Interviewer: An arginine on one helix of the target, a phage portal protein, is surrounded by side chains from our 74-residue minibinder. Here are the sequences.

Target: MSSLKAFLNPIQTENREVFISDRFQENGEKVPFVIRPISQDENETIIRKHTKKDKKKENEYFDRVAYNQDLVSTAVVEPDLKSDELQRAYGVIGESKLLAKMLYVGEYADLMKEVQELSGLDKDINDDIEEAKN

Starting binder: SPDVRKARRLLRRFLRAEDRANDRFNEYIAAADAGDEPGERAALQNLTLAIAIVNRAEDKYRRFVAQVEKDANQ

Predicted structure:
């Protein structure tokens, strides 16, 4: 059976160039962010990482903001958010904090949308949006 | 005012989406506590979609409010 070969060598979803902001230029030319898809295992790990307990240990809660920041920064391939030089230039430590310092609110939201679309994390979103209107 | 009504509508949609995502999270926790692995995985997928919906609703609300504030300062 040849099915094993297909699963050993899948066609990879390509990274995506996204032009989030005109503010990032080199020699007068716009420089895109490069993002990659997030795997199922990565998404599950990040959700569990940001599942927290309240101080009284009565219930657990989900930190959506921290999850979003971690998800987006994990997906960014370029710029290299691990760069010490880049983090120092923005006065932060950490990939997600760097990204939050680099982008205005709308730019961050645009990047989040691109990451979710590339990874299929928002499949069927239009149907669920219509239900939320009610 | 029409801007106030629209802002209220977008805010309600955002808050409802957040409540629904909280429900999906509680379902995830309940399935995990019960040792229900198929239920936990299904709940995690539902939560992931609900997060995307909250993010879109929040973005729409925040952009509209920002535009209204910009117009008022002209």
């Amino acid at each position: 059976m040849s099915s094993l070969k297909a699963f050993l060598n899948p066609i990879q979803t390509e990274n995506r160039e996204v032009f989030i902001s005109d503010r990032f230029q080199e020699n007068g030319e716009k420089v895109p962010f490069v993002i990659r898809p997030i795997s199922q295992d990565e998404n599950e790990t990040i959700i569990r990482k940001h599942t927290k307990k309240d101080k009284k240990k009565e219930n657990e809660y989900f930190d959506r903001v921290a999850y979003n920041q971690d998800l987006v920064s994990t997906a960014v391939v370029e710029p290299d958010l691990k760069s010490d030089e880049l983090q120092r230039a923005y006065g932060v430590i950490g990939e997600s904090k760097l990204l939050a310092k680099m982008l205005y609110v709308g730019e961050y939201a645009d990047l989040m949308k691109e990451v979710q679309e590339l990874s299929g994390l928002d499949k069927d979103i239009n149907d669920d949006i219509e239900e939320a209107k009610n | 005012s029409p801007d106030v009504r629209k802002a209220r509508r977008l805010l309600r949609r955002f808050l409802r989406a957040e409540d629904r995502a909280n429900d999906r999270f509680n379902e995830y926790i309940a399935a995990a506590d019960a040792g229900d692995e198929p239920g936990e995985r299904a709940a995690l997928q539902n939560l992931t979609l609900a997060i995307a919906i909250v993010n879109r609703a929040e973005d729409k609300y925040r952009r509209f409010v920002a535009q209204v504030e910009k117009d008022a300062n002209q």

What is that arginine doing?

Designer: It is target R64. It forms salt bridges with binder E18 and E58, hydrogen-bonds to N55 and lies against I51 and V54. The binder's first helix also reaches a strand region of the target, while its second runs across the target's helices. All structures and binding effects here come from prediction, with no laboratory measurement behind them.

Interviewer: The first candidate has R20->Y and F25->L. Binder R20 has no stable partner, while F25 rests on target T51, E60, Y61 and F62. What happens?

Designer: Predicted affinity is much lower. Y20 reaches target I129 and K133, but L25 keeps only F62, and binder R41 and L49 lose contacts too. Leucine probably covers too little of the strand surface, though the mutations aren't separated.

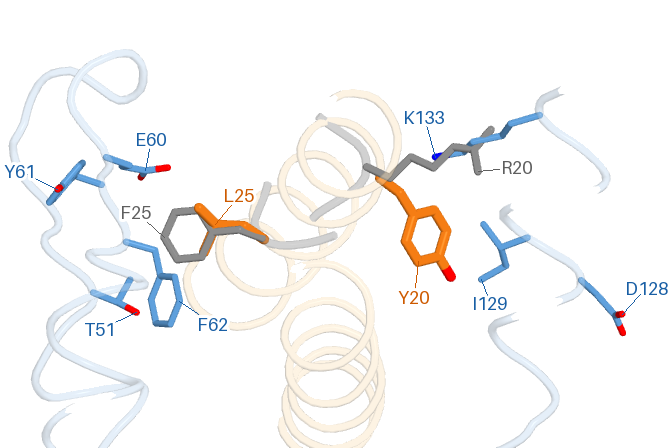
F25->L and R20->Y near target T51, E60, Y61, F62, I129 and K133, with old side chains gray, new ones orange and target residues blue. Throughout, dashed lines are the polar contacts of just the one model drawn; the text follows the consensus of the predictions, so the two can differ.

Interviewer: Next come F14->E, Y28->D and R56->K. Both aromatics only graze the target, whereas binder R56 lies on target K113 and I125 and pairs with E117 and D122.

Designer: Predicted affinity falls steeply, and the binder has no reliable placement, so there are no new contacts to read. Lysine may bridge two acids less well than arginine, or replacing aromatics with charges may unsettle the fold.

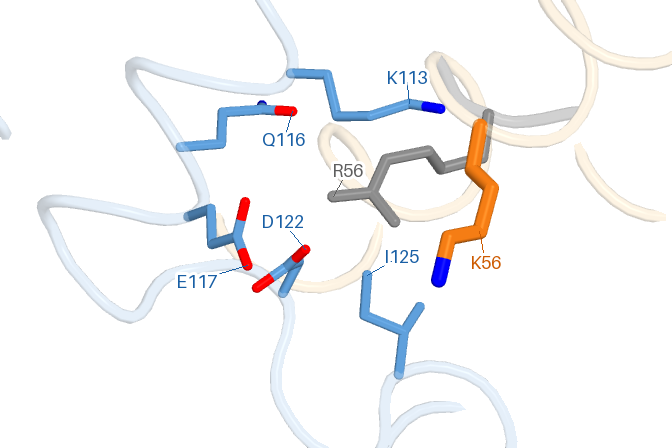
R56->K with target K113, E117, D122 and I125.

Interviewer: What about T48->Y, V54->M and D59->P? Binder T48 hydrogen-bonds to target N43 and touches L121, V54 meets R64, and D59 sits on A109 near D110.

Designer: Predicted affinity is far lower, again without a trustworthy pose. Proline could disrupt the second helix, and either larger side chain could crowd the interface.

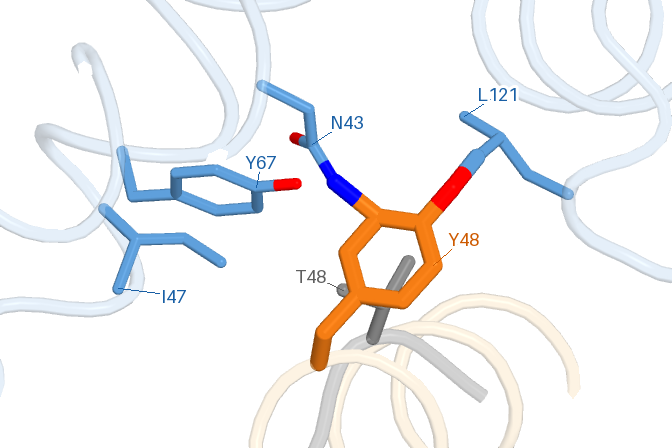
T48->Y with target N43, I47, Y67 and L121.

Interviewer: Take F25->W, L49->I and R56->H. Binder F25 covers the strand patch, L49 touches target D122 and I125, and R56 bridges E117 and D122.

Designer: This candidate has much lower predicted affinity. W25 keeps the same partners, but I49 scarcely reaches the target, and H56 exchanges the salt bridges for a hydrogen bond to target D127. Histidine is shorter and mostly neutral, which makes it a plausible cause.

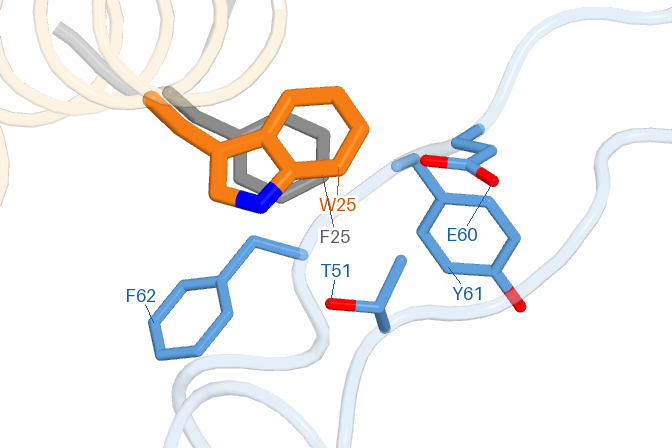
F25->W with target T51, E60, Y61 and F62.

Interviewer: And E18->L, I53->Y and V54->Y? Binder E18 pairs with target R64, V54 leans on it, and I53 touches target I125.

Designer: Predicted affinity drops far below the parent's. L18 loses the salt bridge, Y54 stays on R64, and Y53 hydrogen-bonds to target D127. Binder R56 also loses target E117, so the bulky rings may displace the neighboring target segment.

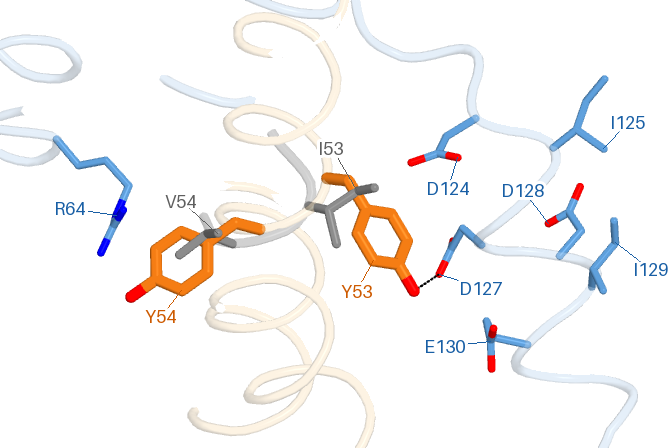
I53->Y and V54->Y with target R64, I125 and D127.

Interviewer: Now R41->S, I51->N and N55->D. Binder R41 pairs with target E44, I51 packs against F62, R64 and Y67, and N55 hydrogen-bonds to R64 and N68.

Designer: Predicted affinity is about the same. N51 hydrogen-bonds to target R64 and N68, while D55 makes a salt bridge with R64 and hydrogen bonds with N68 and Q116. Binder positions 41 and 18 lose their salt bridges. The new polar network may offset those losses.

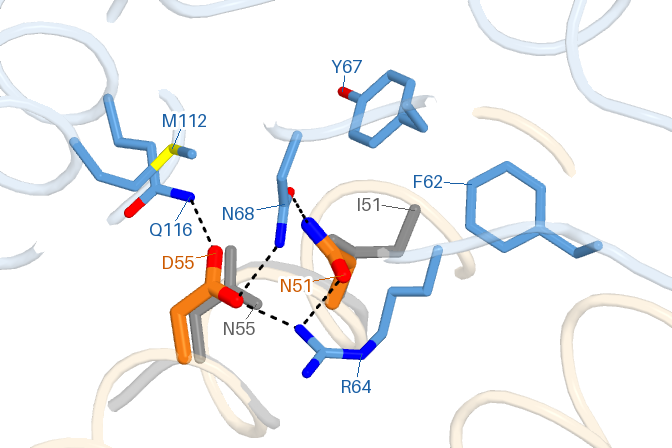
I51->N and N55->D with target F62, R64, Y67, N68 and Q116.

Interviewer: How about R13->L, F14->Y and I29->M? Binder R13 lies against the similarly charged target K133, F14 brushes R64, and I29 touches E60.

Designer: There is little change in predicted affinity. L13 has no lasting contact, Y14 still only brushes target R64, and M29 shifts to T51. Removing that charge repulsion brings no evident gain, and the starting design remains the parent.

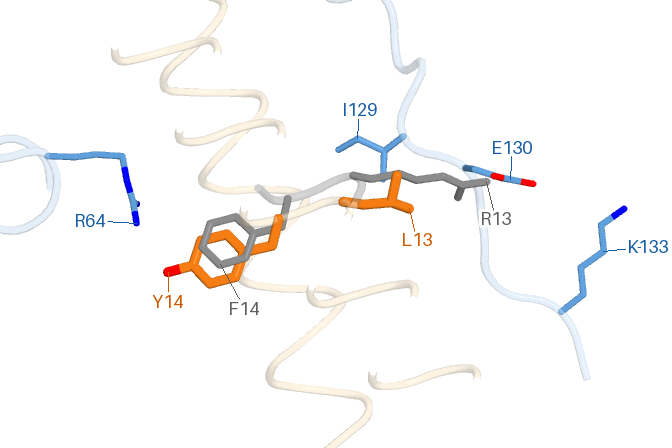
R13->L and F14->Y with target R64 and K133.

Interviewer: Then L47->F and V54->T. Binder L47 just reaches target I47, and V54 rests on R64.

Designer: Predicted affinity is higher, and this candidate becomes the parent. F47 packs against target I47 and F62, while T54 stays on R64. Binder R41 loses its salt bridge, and L49 and A52 leave target D122. The ring probably fills hydrophobic space that leucine left open, although threonine may contribute.

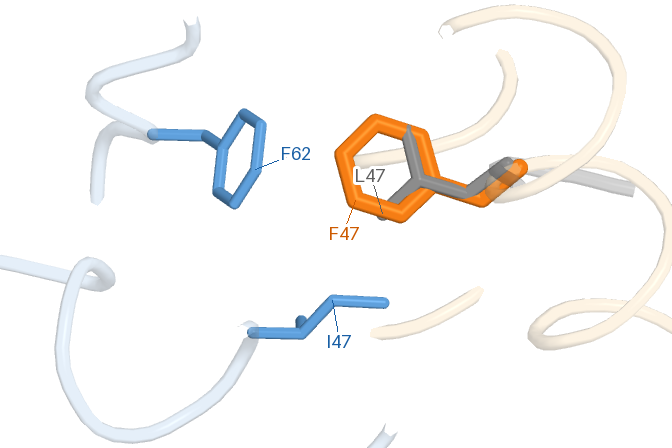
L47->F with target I47 and F62.

Interviewer: On that parent, what do F14->Y and L49->Y do? Binder F14 skims target R64, and L49 now touches D124.

Designer: Predicted affinity holds level. Y14 remains marginal and Y49 moves onto target L121, while binder R56 loses I125. It looks like an exchange of comparable contacts.

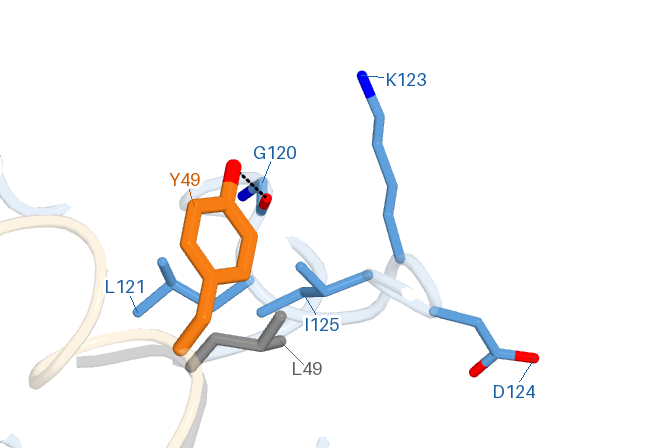
L49->Y with target L121, D124 and I125.

Interviewer: Consider D3->A, F14->Y and R41->A. Binder F14 grazes target R64, and the other two have no regular partner.

Designer: Predicted affinity hardly moves. Neither alanine engages the target. Y14 now hydrogen-bonds to target R64, with no net benefit, perhaps because an exposed hydrogen bond merely replaces one to water.

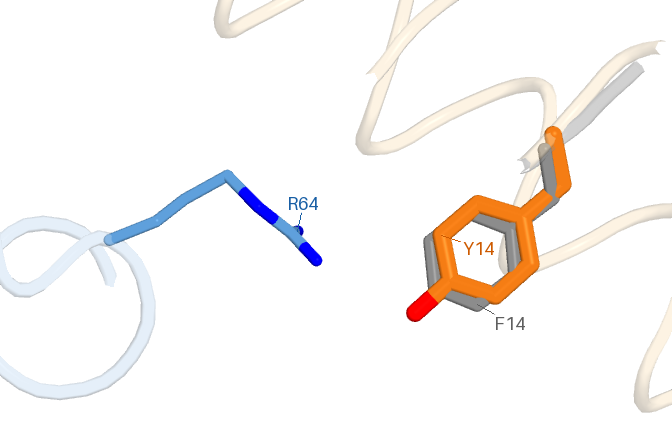
F14->Y with target R64.

Interviewer: Next are R13->N, I29->V and D59->Y. Binder R13 brushes target E131, I29 touches E60, and D59 sits on A109 beside the like-charged D110.

Designer: Predicted affinity is lower. N13 is peripheral, V29 keeps target E60, and Y59 keeps A109 while hydrogen-bonding to D110. However, binder R63 loses its hydrogen bond to the backbone of target G106, possibly because the tyrosine crowds it.

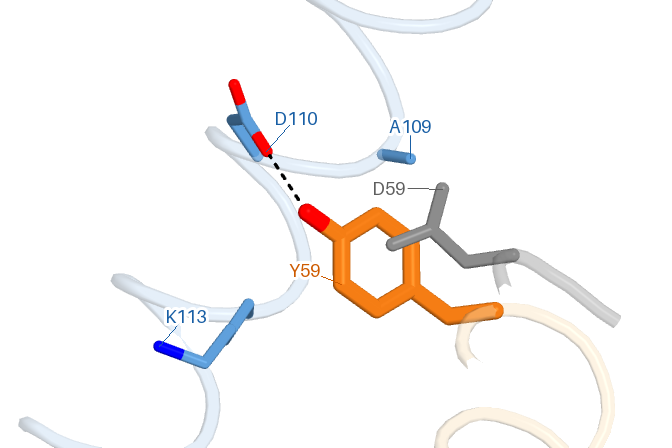
D59->Y with target A109, D110 and K113.

Interviewer: And I29->F with R63->K? Binder I29 contacts target E60, while R63 lies on G106, bonds to its backbone and pairs with D110.

Designer: Lower predicted affinity results. F29 moves to target T51, and K63 keeps the salt bridge but loses G106. Both this candidate and the previous one lack that backbone bond, suggesting that arginine's branched tip offers more than charge. Both also alter position 29, so doubt remains.

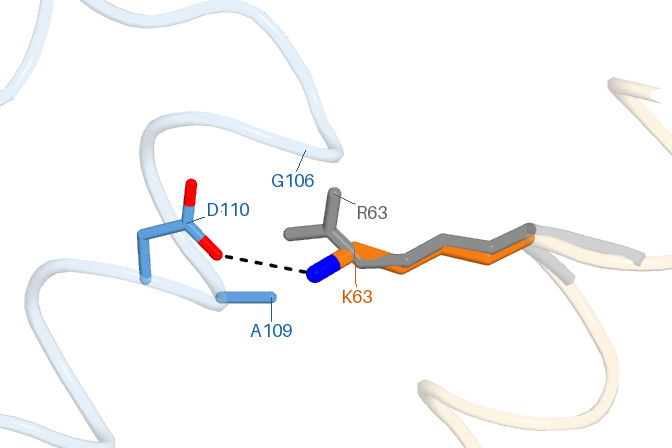
R63->K with target G106, A109 and D110.

Interviewer: What of R9->M, E18->D and F47->R? Binder R9 has no firm contact, E18 pairs with target R64, and F47 packs against I47 and F62.

Designer: Predicted affinity is sharply lower. M9 only grazes target E131, and the shorter D18 loses the salt bridge. R47 keeps the ring's partners and hydrogen-bonds to target T51, which binder F25 no longer touches. Putting a charge into that greasy patch is probably costly.

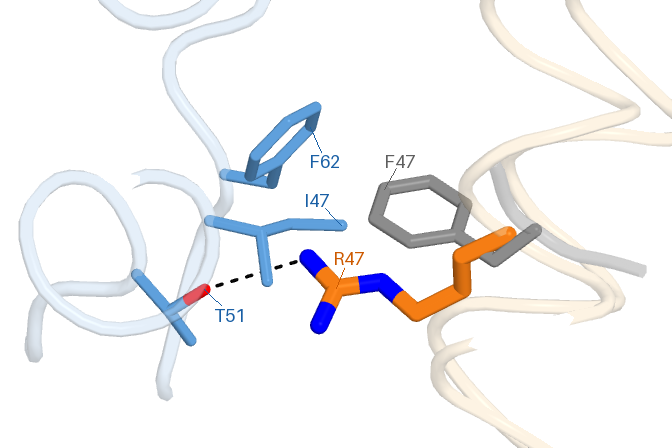
F47->R with target I47, T51 and F62.

Interviewer: Take L49->Y with F64->H. Binder L49 touches target D124, and binder F64 has no consistent contact.

Designer: Predicted affinity is essentially unchanged. H64 stays out of the interface. Y49 packs on target L121 and I125 and hydrogen-bonds to the G120 backbone, but binder R56 again loses I125, so gains and losses may cancel.

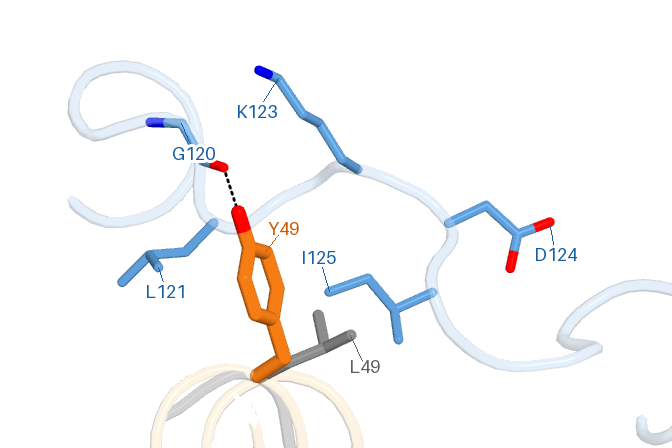
L49->Y with target G120, L121, D124 and I125.

Interviewer: Now F14->Y, Y28->F and A32->R. Binder F14 skims target R64, Y28 hydrogen-bonds to E44 and R48, and A32 has no stable partner.

Designer: Predicted affinity is higher, so all three mutations pass into the new parent. Y14 remains marginal, F28 packs against target R48, and R32 forms a salt bridge with E60, although binder D33 also comes near that acid. Earlier candidates with Y14 made little difference, so I suspect the new charge pair, the F28 packing, or both.

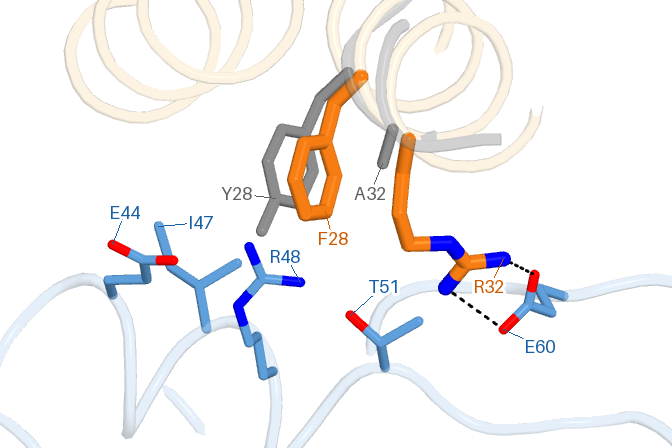
Y28->F and A32->R with target E44, R48 and E60.

Interviewer: What follows from R24->Y, I29->V and R41->A? Binder I29 now only brushes target T51 and E60, and neither arginine has a lasting contact.

Designer: Predicted affinity stays close to the parent's. Y24 reaches target I125 and binder R20 pairs with D128, while V29 and A41 contribute little or no contact. The additions bring no apparent gain. V29 is tolerated here, making it a weaker suspect for the earlier decline.

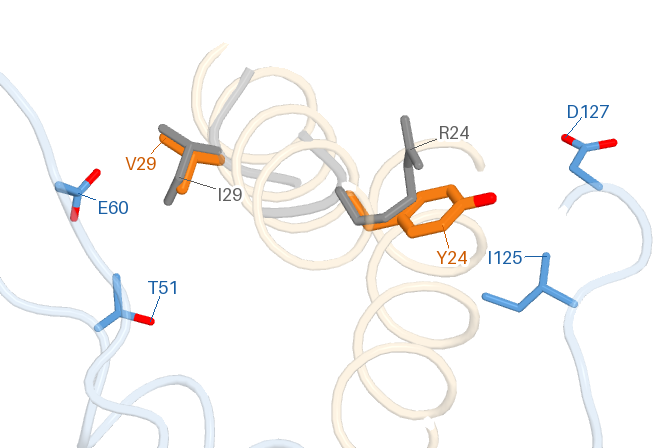
I29->V and R24->Y with target T51, E60 and I125.

Interviewer: Then F25->M, I29->W and F47->Y. Binder F25 covers target T51 and E60 through F62, I29 grazes that patch, and F47 meets I47 and F62.

Designer: Predicted affinity is far lower, and no dependable pose emerges. Both phenylalanines on target F62 change as a large ring arrives nearby, which probably spoils the fit. I can't single out one mutation.

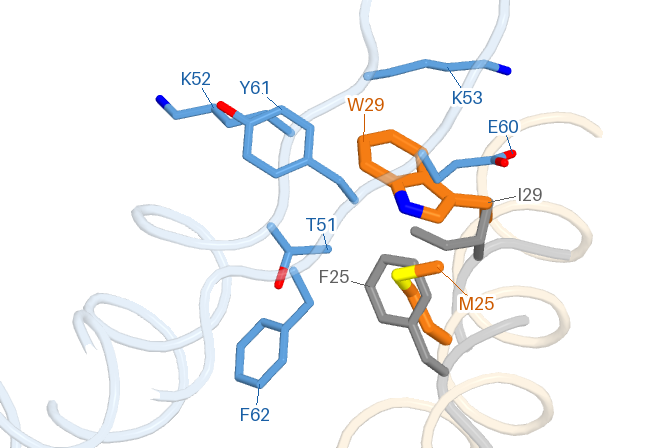
F25->M and I29->W with target T51, E60, Y61 and F62.

Interviewer: How do E18->Y and D59->V fare? Binder E18 pairs with target R64, and D59 touches A109.

Designer: Predicted affinity is about equal. V59 keeps target A109, while Y18 makes no persistent contact. The salt bridge therefore looks dispensable, and the steep declines involving position 18 more likely reflect the accompanying mutations.

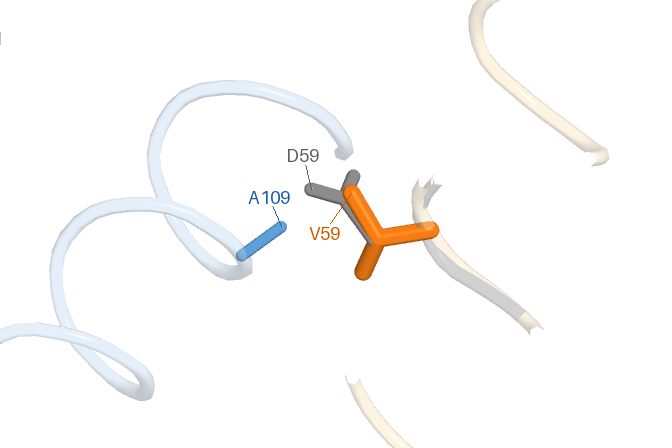
D59->V with target A109.

Interviewer: And L44->V with K60->M? Binder L44 packs against target E44 and I47, and binder K60 just reaches I129.

Designer: Predicted affinity shows no real shift. The shorter V44 largely withdraws, while M60 settles on target I129 and binder F28 gains I47. Packing added elsewhere may make up for what valine loses.

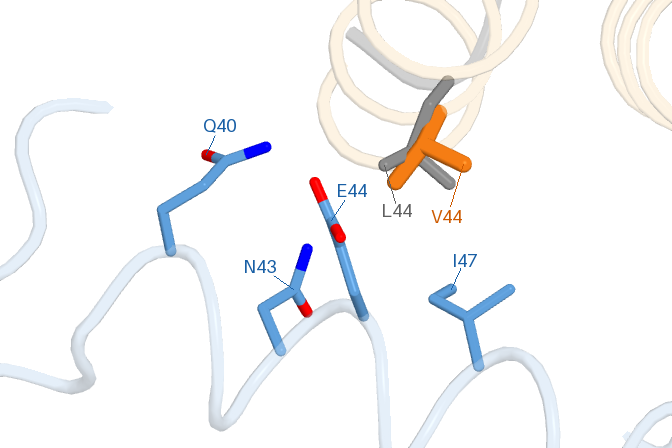
L44->V with target Q40, N43, E44 and I47.

Interviewer: Which design is best overall?

Designer: The parent carrying F14->Y, Y28->F, A32->R, L47->F and V54->T. Its predicted affinity is higher than the starting design's, and its interface is modelled with confidence.

Final binder: SPDVRKARRLLRRYLRAEDRANDRFNEFIAARDAGDEPGERAALQNFTLAIAITNRAEDKYRRFVAQVEKDANQ

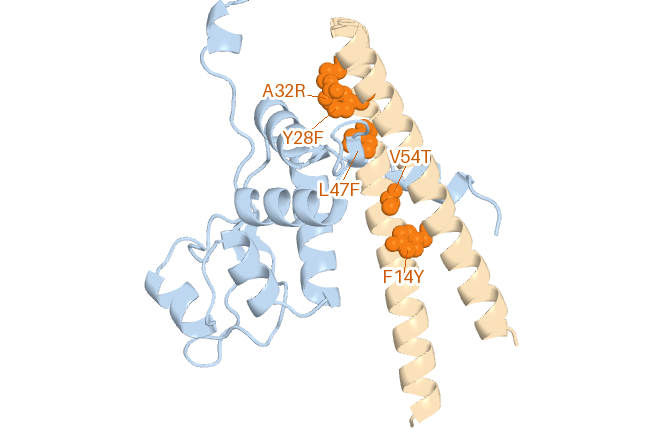
The final complex, with the target pale blue, the binder pale orange and side chains that differ from the start as orange spheres.

Interviewer: So what does this target want from a binder?

Designer: The predictions favor phenylalanines at binder positions 25 and 47, covering target F62 and its neighbors from T51 to I47. Beside them, they favor F28 against target R48 and R32 opposite E60. Around target R64, the best design uses binder I51, a compact T54, N55 and E58, although a more polar pair at 51 and 55 is tolerated. They also favor arginine at binder 56, bridging target E117 and D122, and at 63, reaching D110 and the G106 backbone.

They disfavor replacing those phenylalanines or arginines, adding bulk at binder positions 48, 53 and 54, placing large rings at 29, or putting proline in the second helix. Those mutations all come in combinations, so each warning is an inference. Binder positions 13, 14, 18, 41 and 49 accept some substitutions, and extra contacts at the rim often leave predicted affinity where it was.